# Fitting a nanobody to a DUF4031 domain-containing protein

The site on this DUF4031 domain-containing protein from Actinomycetes posed a problem of mixed chemistry. Its helices presented largely nonpolar side chains, its strands carried aspartates and a histidine, and a loop set a proline and a phenylalanine among basic residues. A binder covering such a surface has to bury nonpolar groups while compensating the polar ones for the water they lose.

Target sequence: MTVYVDNARIPARVGRHATTWSHLFADTQDELHAFAARLGLRRSWFQDPVKIGKPFKARPGSRAAENWHYDVTESKRAQAVRLGAVEVSWRDAVAIINARYQAGQGAESEMEKQA

Starting nanobody (VHH) sequence: QVQLQESGGGVVGPGGSLRLACAFSGRTSSIDIMAWFRQTPGEERDFVAAISLEGGDTSYGDFVEGRFTITRDNAKNTVNLQMNFLKPEDTADYYCAALNWYFGFEYPDYWGQGTQVTVSS

Predicted starting complex, target first:
């Protein structure tokens, strides 16, 4: 069970002040939500690509659909690390999520063969 | 490491048509979505249209109202925006953008330099 926080630091605004967003994600959504609650993040801030998205929502089962996360400011990012989140590069985060997506594709293909 | 180049802008009368093109090159395997945005002076960029490169799914801004069509050229790394029934309010700089699924659809990784569309009234 692992919670991750990336190093993307995407430019953002909180009120009038410039800040950055990094992605906080985990091996499972349940672990992510529990960890986010410990950070004081609101559940409504959860970014679920199949339910929200611009320019469009991700299709269920797609690679983009696996990119569920919370956005964290630099302050919350530092707190997450202190609480045990593993720091990863955004390229490593992409690899983790892609591997999860591919593993699901393999399981789906085996079910199709049995049909 | 992706380069985007727009073309096809110009001046047209109300009700006219224009076709914009965006050629993209470089490390294109990192691109999941190609999009068009537009901007008028003093305003933020507005979303116009997007196409997923994997599945061909499309999305359009509300103001498009069925008048524009985004397509991908099968033979080239090119996306096109066919704009029909143009209105004076469509006058803007139009930008091509490339997006990665990881950074989400709100923060494009790469932008073209833009092409001006002017609809004279």
């Amino acid at each position: 069970m692992t919670v991750y926080v990336d190093n993307a630091r995407i430019p953002a605004r909180v009120g009038r002040h410039a800040t950055t967003w990094s992605h906080l994600f985990a091996d499972t959504q349940d672990e992510l939500h529990a960890f986010a609650a410990r950070l004081g993040l609101r559940r409504s801030w959860f970014q679920d690509p199949v339910k929200i998205g611009k320019p469009f929502k991700a299709r269920p089962g797609s690679r983009a659909a696996e990119n569920w996360h919370y956005d964290v400011t630099e302050s919350k990012r530092a707190q997450a690390v202190r609480l045990g989140a593993v720091e990863v590069s955004w390229r490593d985060a992409v690899a983790i999520i892609n591997a999860r997506y591919q593993a699901g594709q393999g399981a789906e293909s085996e079910m199709e063969k049995q049909a | 490491q992706v380069q985007l180049q727009e073309s096809g802008g110009g001046v047209v009368g109300p009700g006219g048509s224009l076709r914009l093109a965006c050629a993209f090159s470089g490390r294109t395997s990192s691109i999941d979505i190609m999009a068009w945005f537009r901007q008028t002076p003093g305003e933020e960029r507005d979303f116009v249209a997007a196409i997923s490169l994997e599945g061909g799914d499309t999305s359009y801004g509300d103001f498009v109202e069925g008048r524009f069509t985004i397509t991908r050229d099968n033979a080239k790394n090119t996306v096109n925006l066919q704009m029909n029934f143009l209105k004076p309010e469509d006058t803007a700089d139009y930008y091509c953008a490339a997006l990665n699924w990881y950074f989400g659809f709100e923060y494009p990784d790469y932008w073209g330099q833009g092409t001006q569309v002017t609809v004279s009234s």

Residues were numbered sequentially along each chain, not by an antibody scheme. All structures and binding outcomes were computed predictions, and none was tested by experiment.

## Step 1: S52->N and Y107->R

Binder S52, in CDR2, lay against target F56, and binder Y107, in CDR3, against target I10 and P11. With both mutated, predicted binding moved upward, and the pair was carried forward.

N52 kept the F56 contact, while R107 only grazed target A8 and W90. Its binder neighbour E106 now met target I10 and hydrogen-bonded to target H23, although this brought it near the like charge of target D71. Binder Y102 lost its packing against target D6 but kept the hydrogen bond. Recruitment of E106 may explain the gain, which could not be assigned to either mutation alone.

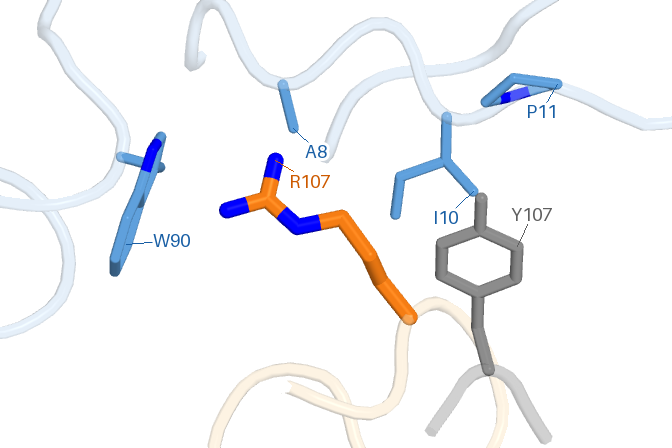
Y107->R is shown with the old side chain in gray, the new one in orange, and target A8, I10, P11 and W90 in blue. These views use one predicted model apiece and draw its polar contacts as dashes; the description keeps to bonds found in a majority of the models.

## Step 2: F103->V

Binder F103, in CDR3, covered a nonpolar patch formed by target A8, I10 and W90. Introduced here, valine compromised the predicted affinity and was not kept.

V103 reached I10 and W90 but not A8. Binder Y102 gained packing against target D6 and W90, while binder E106 moved away from target D71 and lost its hydrogen bond to H23. The smaller side chain probably filled the patch less well and let the loop settle differently.

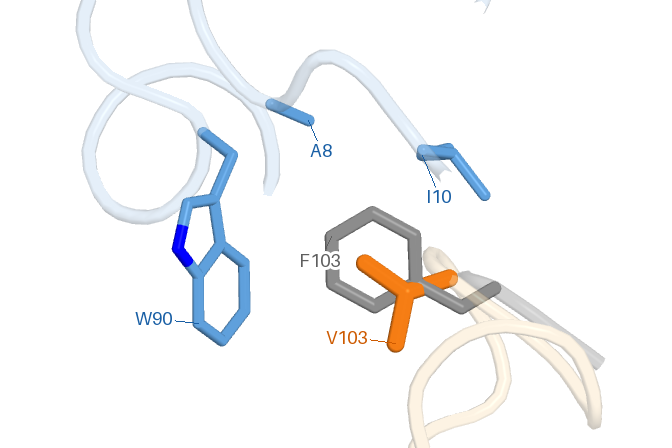
F103->V is shown beside target A8, I10 and W90.

## Step 3: W101->F and Y102->F

In CDR3, binder W101 contacted target R63, A64, N67, V94 and I97. Binder Y102 hydrogen-bonded to target D6 and H23 and rested against H23, N67, A93, V94 and I97. Both residues also bonded to N67 through their backbones. Relative to the best design so far, the two phenylalanines were predicted to strongly disfavor complex formation, and they were dropped.

No reliable bound arrangement emerged. Shrinking the indole and removing the hydroxyl could each have been costly, but their effects were not separated.

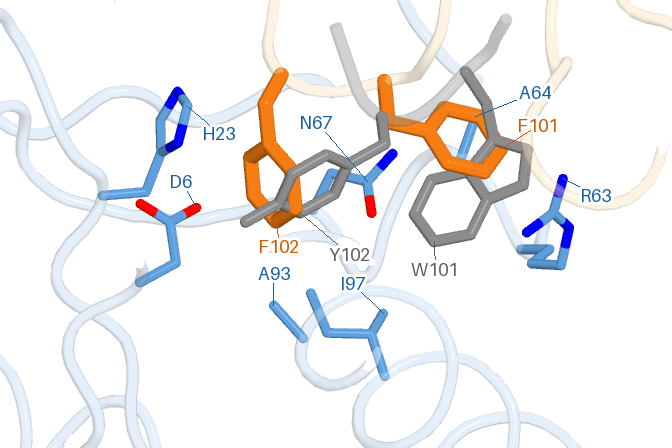
W101->F and Y102->F are shown among target D6, H23, R63, A64, N67, A93 and I97.

## Step 4: D57->F

Binder D57, in CDR2, formed a salt bridge with target R59. When phenylalanine was modelled here, it appeared to leave binding about the same, so D57 stayed.

F57 lay against R59. An aromatic face can associate with arginine, and that contact may have roughly repaid the lost charge pair.

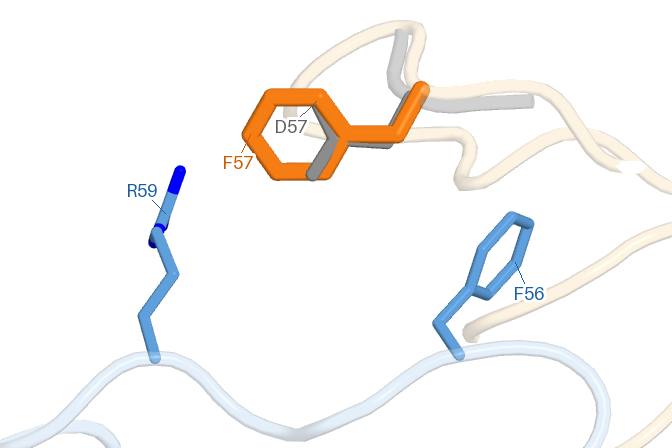
D57->F is shown near target F56 and R59.

## Step 5: E106->I

Binder E106, in CDR3, touched target I10 and hydrogen-bonded to H23, close to the acidic D71. The predicted effect of isoleucine on binding was highly unfavorable, and glutamate was retained.

The variant could not be placed with confidence. Isoleucine removed any repulsion from D71 but also the hydrogen-bond acceptor, which suggested that the polar interaction mattered more.

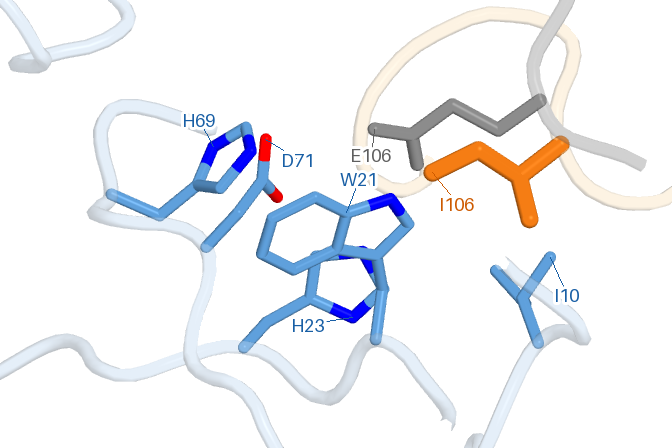
E106->I is shown with target I10, W21, H23, H69 and D71.

## Step 6: Y102->H

Binder Y102 linked the target's polar D6 and H23 to its helical A93, V94 and I97. With histidine substituted, predicted binding moved sharply downward, and the mutation was discarded.

The model gave no dependable contacts. Histidine is aromatic and can form hydrogen bonds, but it is shorter and more polar than tyrosine, and probably could not serve both surfaces at once.

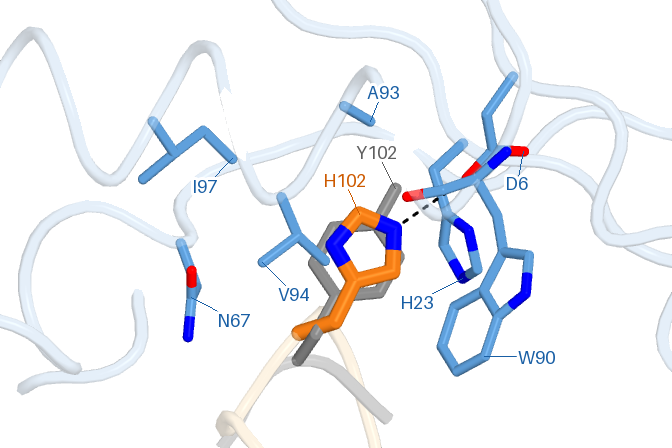
Y102->H is shown among target D6, H23, N67, W90, A93, V94 and I97.

## Step 7: A50->M

Binder A50, in CDR2, sat against target P55 and F56. Introducing methionine severely compromised the computed affinity, so alanine remained.

The bound geometry was uncertain. Since a methyl group already reached the target loop, a long side chain may have taken up the space that P55 needed.

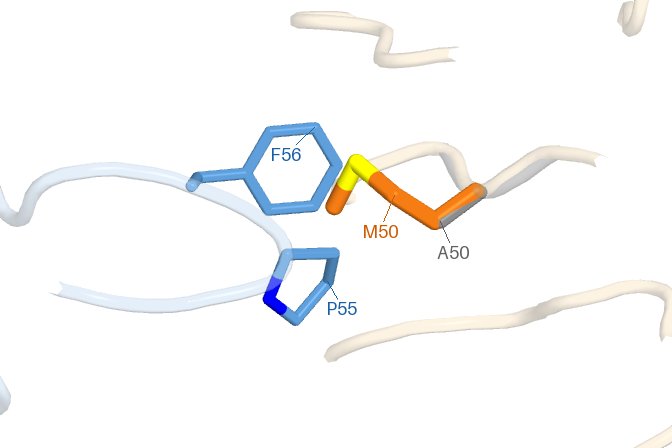
The A50->M variant is laid onto the earlier design's pose beside target P55 and F56.

## Step 8: N52->D and N100->T

Binder N52 touched target F56, whereas binder N100, in CDR3, had no persistent contact with the target. Compared with the best design so far, the pair seemed in the prediction to greatly disfavor complex formation, and neither mutation was kept.

No trustworthy complex was obtained, so contacts could not explain the loss. A new charge beside the F56 ring and a change in CDR3 shape were both possible causes.

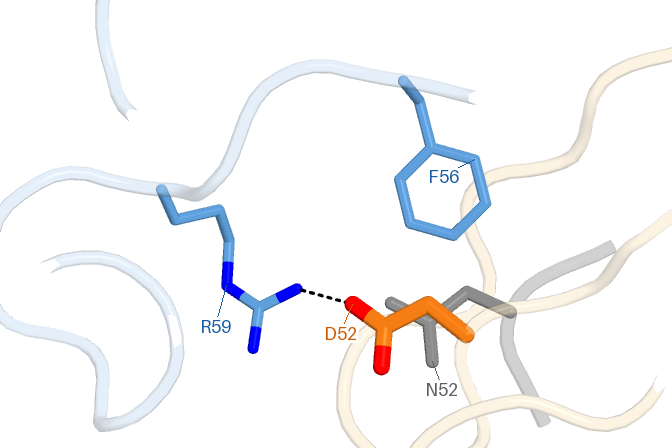
N52->D is shown near target F56 and R59.

## Step 9: Y102->P and F105->L

Binder Y102 bonded to target D6, H23 and N67, and binder F105, also in CDR3, leaned on target K54 and P55. Modelled together, proline and leucine appeared to impair binding severely and were set aside.

The binder's position was left unresolved. Proline lacks the ring and hydroxyl of tyrosine and restricts the backbone, which made it a plausible cause, although leucine may also have contributed.

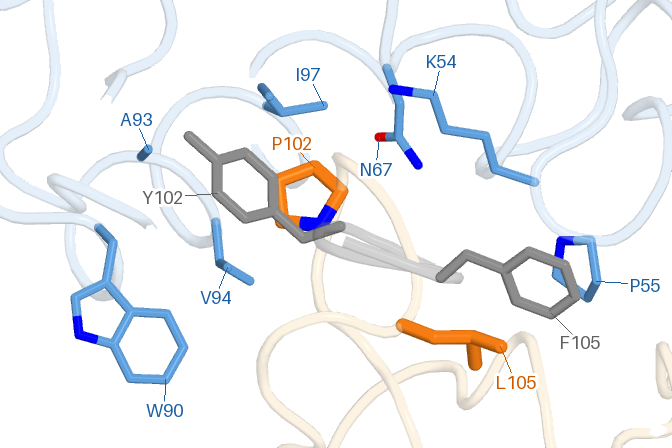
Y102->P and F105->L are shown with target K54, P55, N67, W90, A93, V94 and I97.

## Step 10: A50->I

Binder A50, adjoining target P55 and F56, was next mutated to isoleucine. The expected effect on binding was unfavorable, though less so than with methionine, and A50 was kept.

Again no reliable placement was found. Losses with both a flexible and a branched nonpolar side chain pointed to a lack of room.

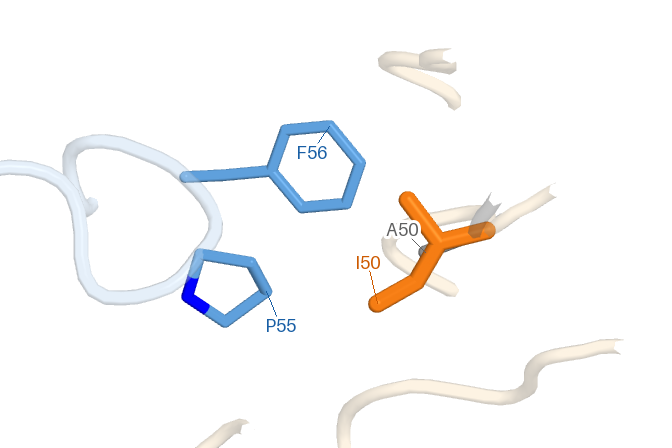
A50->I is shown beside target P55 and F56.

## Step 11: S59->E and W101->Y

Binder S59, in CDR2, hydrogen-bonded to the backbone of target P55 and touched both P55 and F56. Binder W101 spanned target R63, A64, N67, V94 and I97. With both mutated, predicted binding fell steeply, and the pair was dropped.

The new contacts could not be established. Glutamate may have been too long and too charged for the serine's place, and tyrosine may have covered less surface than tryptophan, but neither was tested alone.

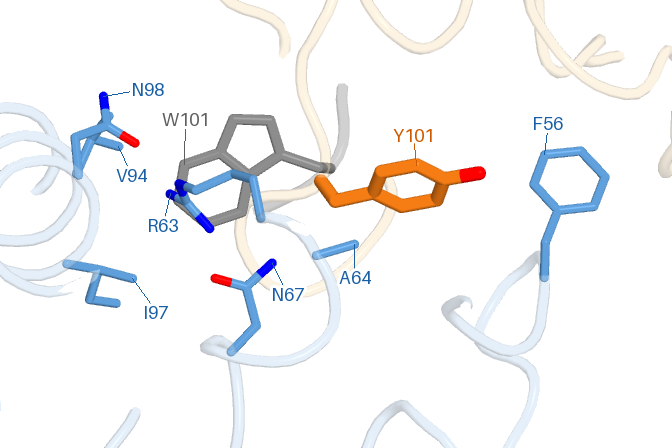
W101->Y is shown among target F56, R63, A64, N67, V94, I97 and N98.

## Step 12: F105->P and R107->Y

Binder F105 rested on target K54 and P55, and binder R107 lightly brushed target A8 and W90. Introducing proline while restoring the original tyrosine greatly compromised the predicted affinity, and the design stayed as it was.

No convincing bound structure resulted. Proline may have distorted CDR3, or the tyrosine may have undone the E106 arrangement that appeared in step 1.

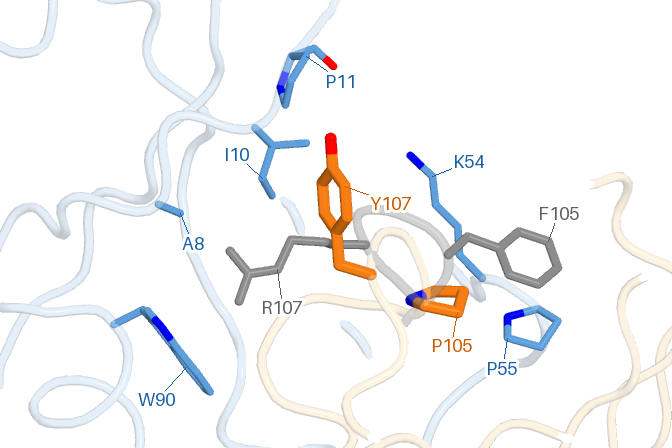
F105->P and R107->Y are shown with target A8, I10, P11, K54, P55 and W90.

## Step 13: Y102->I and F105->L

Binder Y102 offered its hydroxyl to target D6 and H23, while binder F105 contacted target K54 and P55. Relative to the best design so far, the two aliphatic replacements were computed to strongly disfavor complex formation and were rejected.

The complex was too uncertain to interpret. The isoleucine side chain could not have supplied the tyrosine's hydrogen bonds, but, as in step 9, the share due to leucine was unknown.

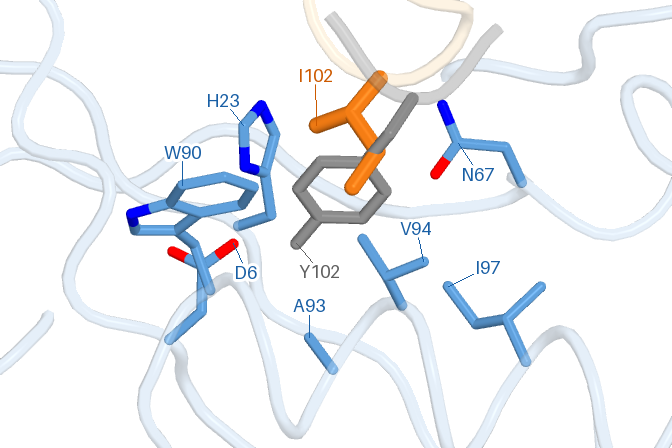
Y102->I is shown among target D6, H23, N67, W90, A93, V94 and I97.

## Step 14: Y102->S

Binder Y102 combined its hydrogen bonds with packing against target H23, N67, A93, V94 and I97. Serine, modelled alone, appeared to impair binding greatly, so tyrosine stayed.

No well-defined binding mode was found. A hydroxyl by itself seemed insufficient, probably because the ring both carried it out to target D6 and H23 and covered the helix.

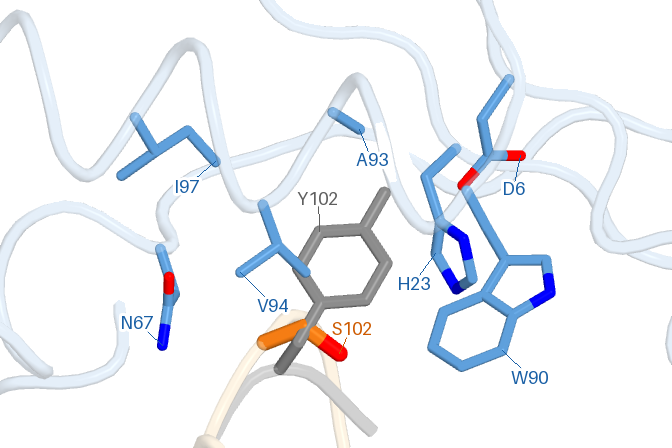
Y102->S is shown with target D6, H23, N67, W90, A93, V94 and I97.

## Step 15: G55->Y

Binder G55, in CDR2, made no lasting contact with the target. The predicted effect of tyrosine on binding was favorable, and this variant became the best design so far.

Y55 settled against target R59 and S62. The ring probably extended the interface over this loop without displacing an existing contact.

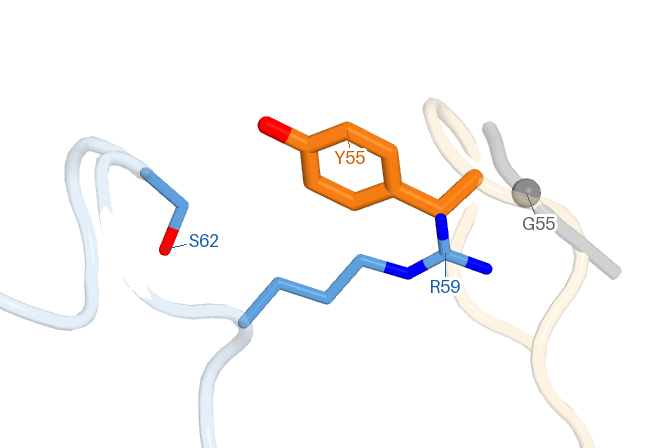
G55->Y is shown beside target R59 and S62.

## Step 16: F105->M

Binder F105 still lay against target K54 and P55. With methionine in its place, predicted binding rose, and the mutation was carried forward.

M105 touched the same two residues, so the contacts alone did not explain the gain. A flexible nonpolar chain may have conformed to the lysine and proline better than a rigid ring.

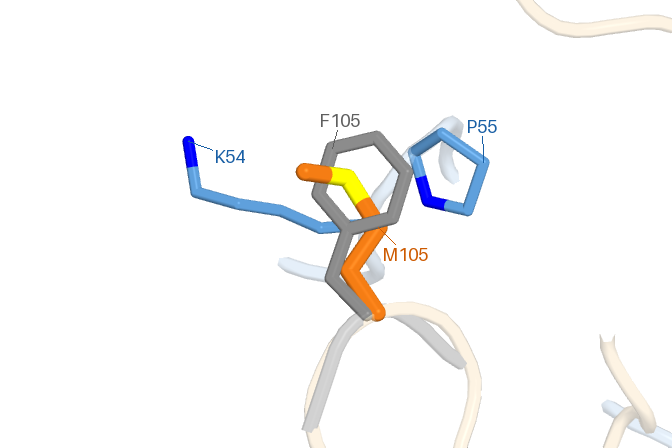
F105->M is shown beside target K54 and P55.

## Step 17: E106->L

Binder E106 still contacted target I10 and hydrogen-bonded to H23, near D71. Introducing leucine severely compromised the modelled affinity, and E106 was retained.

L106 found no stable partner, and the binder shifted on the target. Binder I33, F47 and A50 all lost contact with target P55. In exchange, binder D32 formed a salt bridge with target R63, binder E54 hydrogen-bonded to target Y101, and binder D57 met target F56. Together with step 5, this suggested that the glutamate helped to hold the whole binder in position.

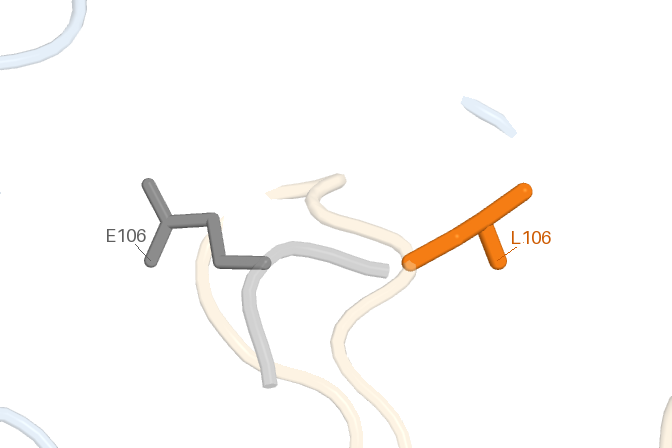
E106->L is shown with the old binder laid onto the new pose.

## The design with S52->N, G55->Y, F105->M and Y107->R

The best design overall came from step 16. It was predicted to bind far better than the starting nanobody, although confidence in its interface was only moderate.

Final sequence: QVQLQESGGGVVGPGGSLRLACAFSGRTSSIDIMAWFRQTPGEERDFVAAINLEYGDTSYGDFVEGRFTITRDNAKNTVNLQMNFLKPEDTADYYCAALNWYFGMERPDYWGQGTQVTVSS

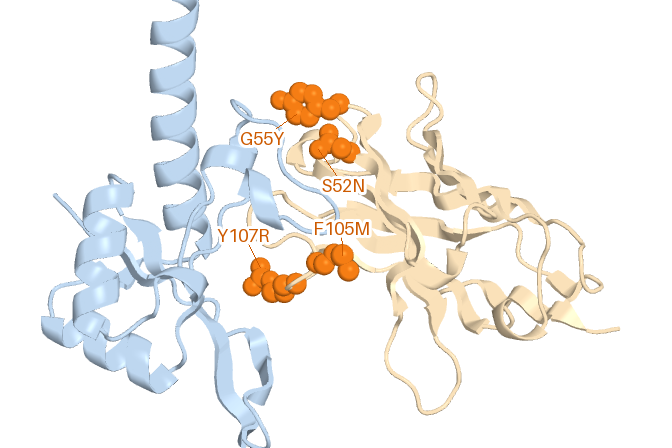
The whole final complex is shown with the target in pale blue, the binder in pale orange, and the side chains that differ from the start as orange spheres.

## What the predictions favored at this site

The predictions favored an aromatic core in CDR3. Binder W101 spanned the target's helical residues around R63 and V94, Y102 joined helix packing to hydrogen bonds with target D6 and H23, and F103 covered target A8, I10 and W90. Single mutations supported tyrosine at 102 and phenylalanine over valine at 103, whereas the case for W101 rested on its contacts and on paired mutations. At binder position 106, glutamate bonded to target H23 was strongly preferred to aliphatic residues, despite the nearby acid.

The other side of the interface enclosed target P55 and F56 with binder I33, F47, A50, N52, S59, L99 and M105. Here the predictions favored a small residue at 50, methionine over phenylalanine at 105, and a tyrosine at 55 reaching target R59 and S62. Position 57 accepted either aspartate or phenylalanine against R59. N52 and R107 were favored as a pair, with their separate contributions unknown.

The models argued against bulk at binder position 50, smaller side chains at 102 and 103, and aliphatic replacements at 106. Proline in CDR3 and acids at 52 or 59 also accompanied large predicted losses, though only in double mutants.